# Mutating a helical minibinder against a DUF4783 protein

The target is a DUF4783 domain-containing protein from Bacteroidota: MKQLLLFLMVAPTFMAVNTNLAGISKALGDGDATALGNYFDDSVEVAILEQEDFYNKTQAVEKVRAFFQSHQPRSFNQIHKGSSQSSDSQYCIGDLVTADAKYRVYIYMKNVDGKTLIQELRFNKE

The starting design is an 86-residue minibinder: SQEMKTLREIIEQIEEMFEQGASKEKIARLARARKDFLSRFPEALQLANQIIDIAENGGSQEQALEKLHQLWDAAHEARRELHRQQ

This is the structural model for those sequences.
Amino acid sequence: MKQLLLFLMVAPTFMAVNTNLAGISKALGDGDATALGNYFDDSVEVAILEQEDFYNKTQAVEKVRAFFQSHQPRSFNQIHKGSSQSSDSQYCIGDLVTADAKYRVYIYMKNVDGKTLIQELRFNKE
Amino acid sequence: SQEMKTLREIIEQIEEMFEQGASKEKIARLARARKDFLSRFPEALQLANQIIDIAENGGSQEQALEKLHQLWDAAHEARRELHRQQ
Repeated sequence: MKQLLLFLMVAPTFMAVNTNLAGISKALGDGDATALGNYFDDSVEVAILEQEDFYNKTQAVEKVRAFFQSHQPRSFNQIHKGSSQSSDSQYCIGDLVTADAKYRVYIYMKNVDGKTLIQELRFNKE
Repeated sequence: SQEMKTLREIIEQIEEMFEQGASKEKIARLARARKDFLSRFPEALQLANQIIDIAENGGSQEQALEKLHQLWDAAHEARRELHRQQ
């Protein structure tokens, strides 16, 4: 009985963390800028190749949508990831395979009012 | 923007050191490439030196990437603060 209660207290937190990055990875691989936008903070630094700025969520979605339209994604593979309780942040670095090229993607996420949201997103051509 | 270019270079050098092995020349390139970035705050220099020490002493890529994450945290906060001032 004591072991069952400990298992129940741990499982929900573990699943929530996996769901966020899994959802981001699926949205990237599907080229679904709208779905990806569900993980954006209100202000996101977006860098596509040599063009970078801070955008609100709607602007960030449209920037990424235009990129996906020009470079249709086929798959996304996570290469490095990490999380930090002290800074309440997470990152993922991965490869986005598109119709024309492969791009290294840099994703930085922060806990904002109990939600893990993207605050920095960068696409660099490999 | 210079901070993020430097961070990308650090990530690339970490990957290279653990794929091809750490050498004094690869380590020196890492230190030189980050000189201007690292002079801007003392925590960045300490973290970069810790990354180098991990690579030199047979530490894991995961340990080096943990220190990189701390450096990314600092660079990220600096860029957002600069943006708020505009």

The binder lays helices 1 and 4 across the target's strands. From helix 1, I11 rests on target I93 and Y106, while E15 reaches target H80 and R104. Helix 4 runs from L65, beside target H80, through W72, among the target's tyrosines, to H83, against target F54. All structures here are computed rather than measured, so every effect on binding is a prediction too.

## R79P

R79, in helix 4, forms salt bridges with target E45 and E52. What does proline do here?

The mutant is expected to be a far weaker binder, and the starting design remains the baseline. No reliable placement on the target emerges. Proline removes the positive charge and, lacking a backbone NH, probably disrupts the helix.

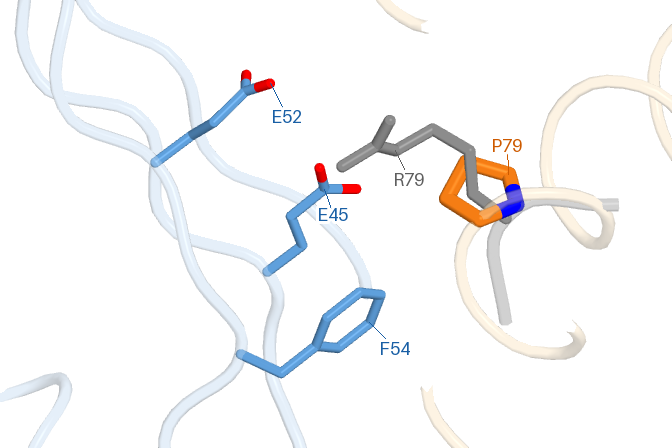
R79P near target E45, E52 and F54, with the old side chain gray, the new one orange and target residues blue. The close-ups each come from a single predicted structure, whose polar contacts are dashed; a bond that most other predictions lack is treated as absent in the text.

## S1K and R79Y

The binder's terminal S1 only grazes target E52. What if it becomes lysine while the salt-bridging R79 becomes tyrosine?

A weaker binder is expected, so neither mutation stays. The pose shifts, K1 finds no lasting partner, and Y79 touches target F54 and hydrogen-bonds to E45. Binder W72 loses target I93, Y106 and I107. Removing arginine's charge may contribute, but the mutations cannot be separated.

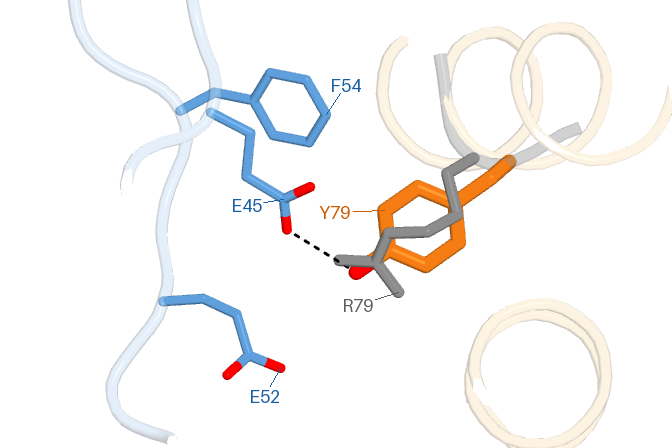
R79Y beside target E45, E52 and F54.

## E15D

In helix 1, E15 hydrogen-bonds to target H80 and pairs with R104. Does a shorter acid matter?

Predicted binding is about the same, and the baseline stands. D15 keeps the salt bridge and trades target H80 for I93 and Y106, apparently an even exchange.

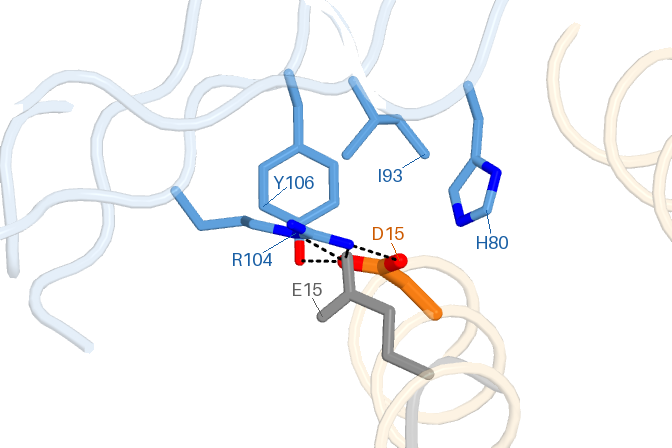
E15D, with the old binder overlaid on the new pose, near target H80, I93, R104 and Y106.

## L65F

L65, in helix 4, leans on target H80. How does phenylalanine compare?

This design is expected to be a stronger binder and becomes the baseline. F65 meets the same histidine, and its flat ring may fit there better than branched leucine.

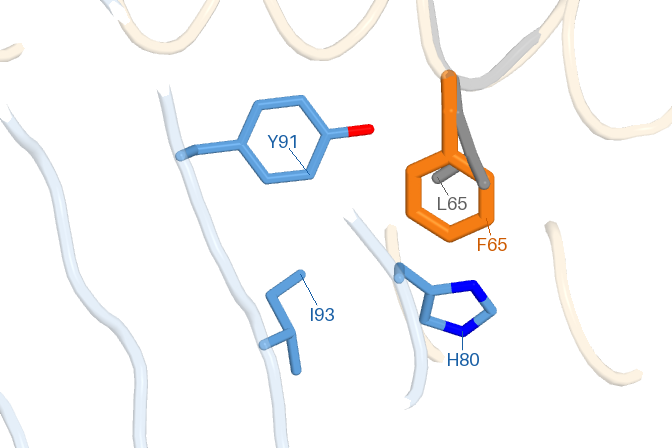
L65F with target H80, Y91 and I93.

## E15F

What if binder E15, the partner of target H80 and R104, becomes phenylalanine?

Little change in binding is expected, and the mutation is set aside. F15 settles against target Y91 and I93, where nonpolar contact plausibly offsets the lost polar bonds.

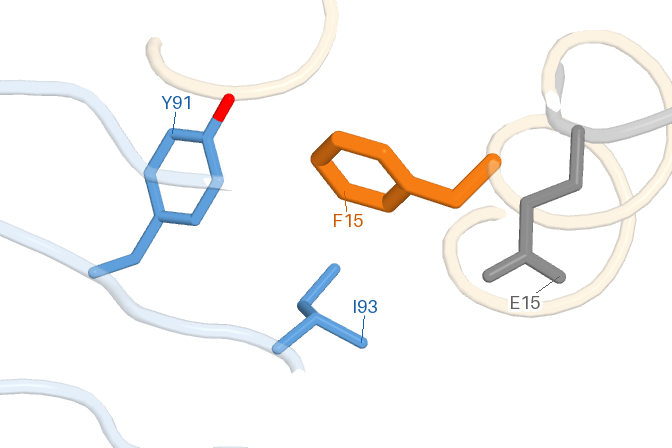
E15F, with the old binder overlaid on the new pose, beside target Y91 and I93.

## H83Y

Near the end of helix 4, H83 lies against target F54. What does tyrosine change?

The expected result is a comparable binder, so H83 stays. The pose moves, but Y83 still touches target F54, suggesting that either ring serves.

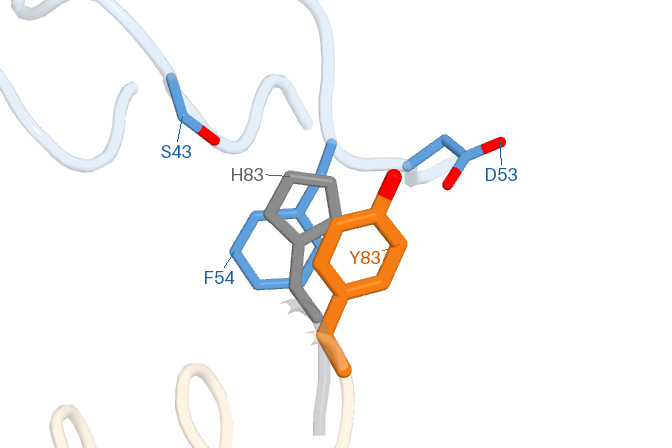
H83Y near target S43, D53 and F54.

## M4N and W72F

M4, in helix 1, touches target R122. W72, in helix 4, nestles among target Y91, I93, Y106, I107 and Y108 and hydrogen-bonds to E120. How do asparagine and phenylalanine fare in their respective places?

Together they are expected to make a much weaker binder, and both are dropped. No dependable pose is found. Phenylalanine lacks tryptophan's breadth and ring NH, a plausible cost, though M4N may share responsibility.

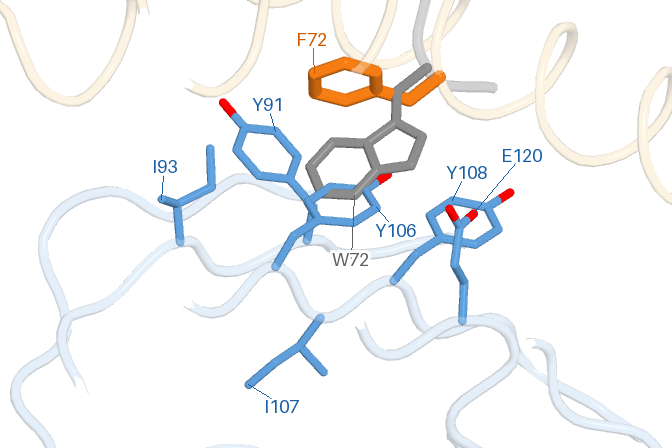
W72F amid target Y91, I93, Y106, I107, Y108 and E120.

## D73E

D73, in helix 4, hydrogen-bonds to target S87, S89 and Y108. What follows from lengthening it by one carbon?

A far weaker binder is predicted, so D73 is retained. The binder shifts, and E73 still touches target Y108 but hydrogen-bonds only to S87. These hydroxyl groups seem to require aspartate's shorter reach.

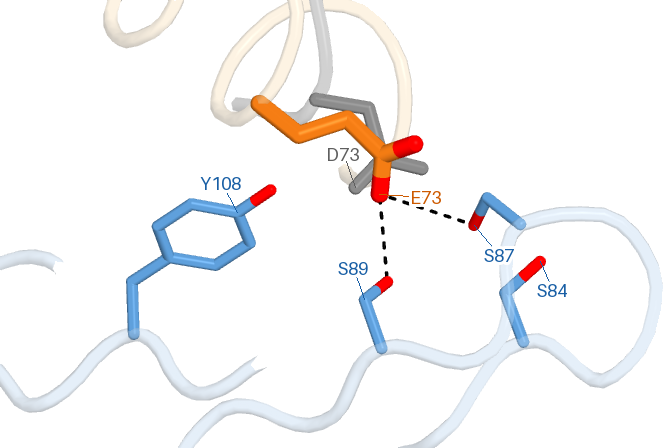
D73E with target S84, S87, S89 and Y108.

## E15F and A78L

Binder E15 still engages target H80 and R104, while A78, in helix 4, has no regular target contact. What happens when they become phenylalanine and leucine?

The pair is expected to give a stronger binder, and both join the baseline. F15 again meets target Y91 and I93, binder K5 gains a salt bridge to target E50, and L78 stays off the interface. Since E15F alone is neutral, L78 appears to matter, by itself or with F15, perhaps by steadying the fold.

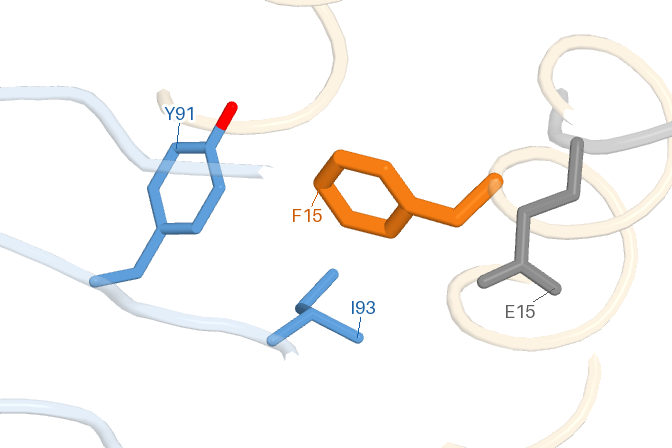
E15F near target Y91 and I93, with the old binder superimposed on the new pose.

## A31I

A31 sits in helix 2, away from the target. Does isoleucine there make a difference?

The prediction is a stronger binder, and A31I is carried forward. I31 does not reach the target either, although binder K5 now touches target E52. The contacts hardly explain the gain; firmer packing within the binder is one possibility.

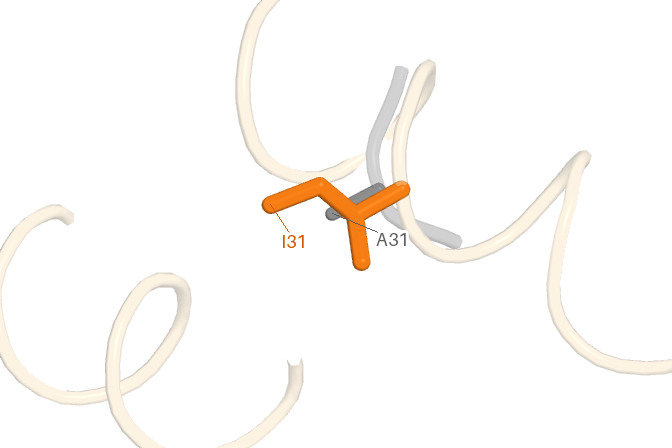
A31I, with no target residue close enough to draw.

## E19D

In this baseline, E19 of helix 1 hydrogen-bonds to target H80 and forms a salt bridge with R104. How does aspartate behave?

It is expected to bind about equally well, leaving the baseline unchanged. D19 keeps the same contacts, so this site seems to accept either length of acid.

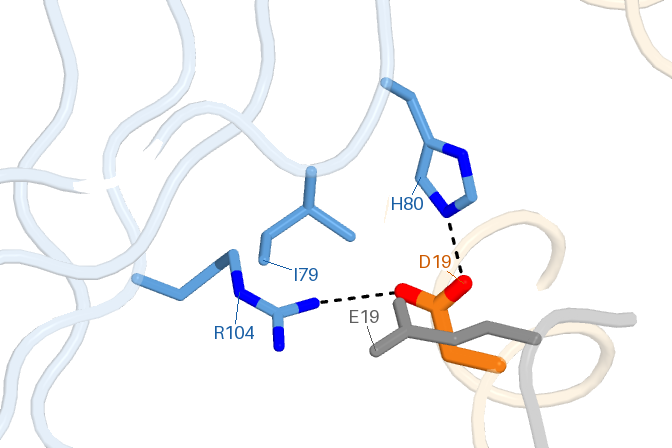
E19D beside target I79, H80 and R104.

## W72Y

Binder W72 spans target Y91, I93, Y106, I107 and Y108 while bonding to E120. What comes of using tyrosine?

The design is expected to be a weaker binder and is not kept. Y72 preserves the hydrogen bond but rests only on target Y108 and E120. Its smaller ring probably covers too little of the nonpolar patch.

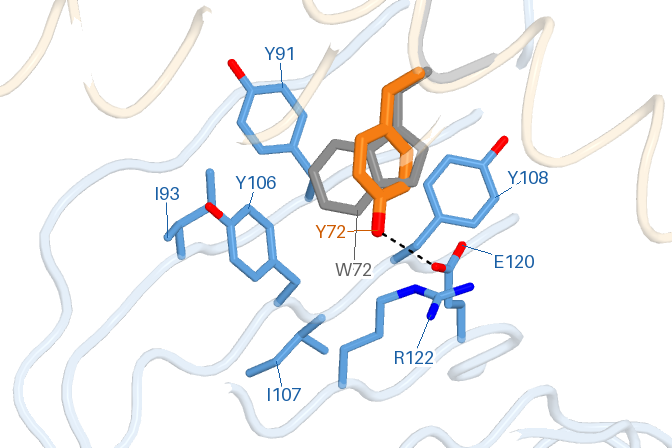
W72Y among target Y91, I93, Y106, I107, Y108, E120 and R122.

## E12V and H69V

E12, in helix 1, touches target Y106, pairs with R122 and hydrogen-bonds to N124. H69, in helix 4, lies against target S83, S84 and Y91 and hydrogen-bonds to S89. What if both become valine?

A much weaker binder is expected, and the baseline holds. The valines keep the packing partners but lose the polar bonds. That loss, or valine's poor fit in helices, could explain the result, with neither position singled out.

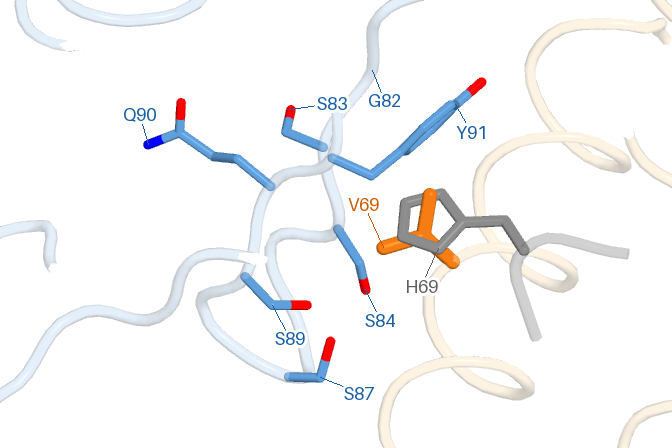
H69V near target G82, S83, S84, S87, S89, Q90 and Y91.

## W72L and R80S

Binder W72 covers the target's tyrosine-rich patch. Further along helix 4, R80 touches target F54 and Q119 and hydrogen-bonds to the backbone of S43 and Q119. What do leucine at 72 and serine at 80 bring?

This step is expected to yield a far weaker binder and is discarded. L72 reaches only target Y91 and Y108, and S80 has no persistent partner. Both side chains are probably too small, though their shares of the loss are unknown.

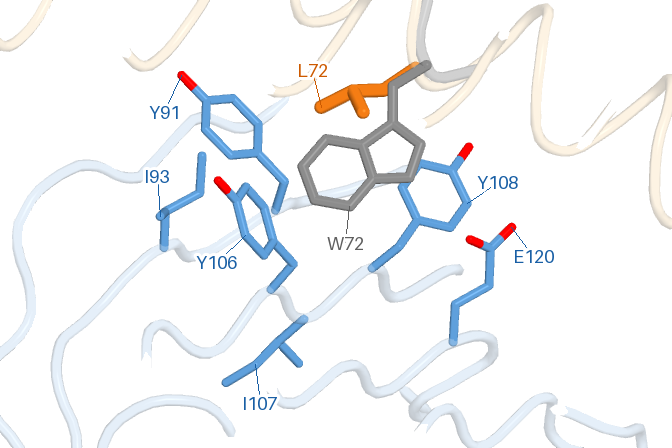
W72L with target Y91, I93, Y106, I107, Y108 and E120.

## R8E

R8, in helix 1, forms salt bridges with target E45 and E52 but also lies near the target's positive R122. What does reversing its charge do?

The reversal is predicted to make a much weaker binder, so R8 remains. E8 pairs with target R122 but sits near the negative E120, and binder E12 loses its bonds to target R122 and N124. This mostly acidic neighborhood appears to prefer a positive residue.

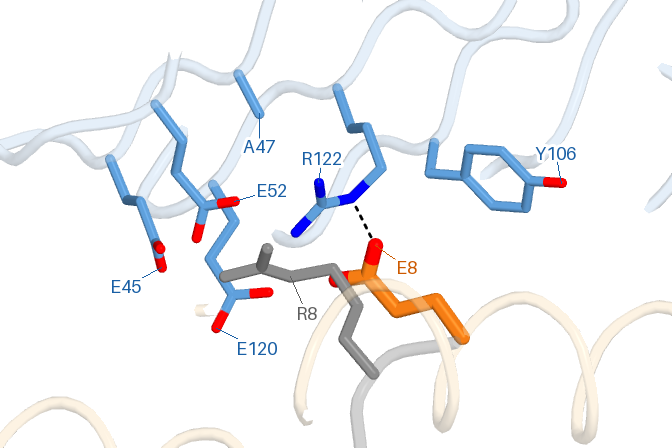
R8E near target E45, A47, E52, Y106, E120 and R122.

## F15Y

F15, in helix 1, rests on target Y91 and I93. Does adding a hydroxyl alter anything?

Expected binding stays about level, and F15 is kept. Y15 touches the same residues, suggesting that the ring does the work.

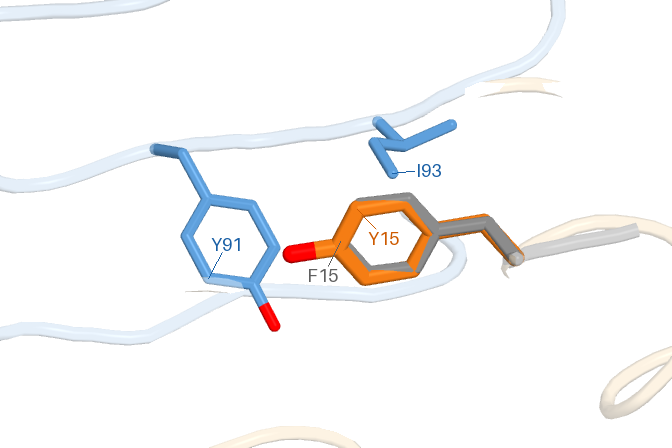
F15Y against target Y91 and I93.

## The resulting design

The best design carries E15F, A31I, L65F and A78L and is expected to be a far stronger binder than the start, with a confidently modeled interface.

Its sequence is: SQEMKTLREIIEQIFEMFEQGASKEKIARLIRARKDFLSRFPEALQLANQIIDIAENGGSQEQAFEKLHQLWDAAHELRRELHRQQ

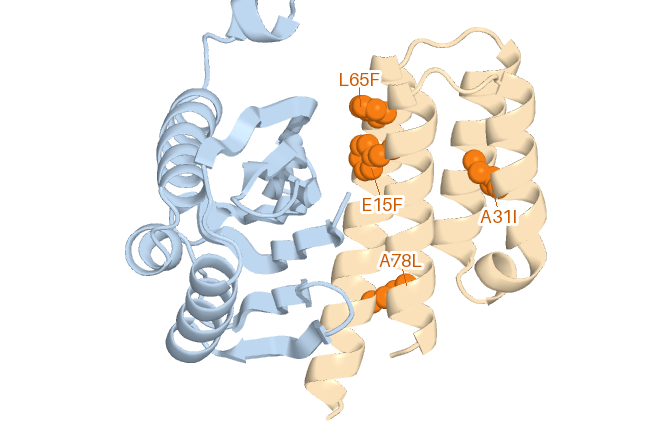
The final complex, with the target pale blue, the binder pale orange and the mutated side chains as orange spheres.

## What does this target want from a binder?

The predictions favor an interface centered on helix 4, with tryptophan at 72 covering the target's tyrosine and isoleucine patch and aspartate at 73 meeting target S87, S89 and Y108. They also favor phenylalanine at 65 against target H80, and arginines at 8 and 79 facing the acidic area around target E45. Binder E12, H69 and R80 look worth keeping, though that evidence comes from paired mutations.

There is latitude at binder position 15 for an acid or an aromatic ring, at 19 for either acid, and at 83 for histidine or tyrosine. Off the interface, the models favor isoleucine at 31 and, alongside F15, leucine at 78. They argue against proline at 79, a smaller residue at 72, a longer acid at 73 and a negative charge at 8.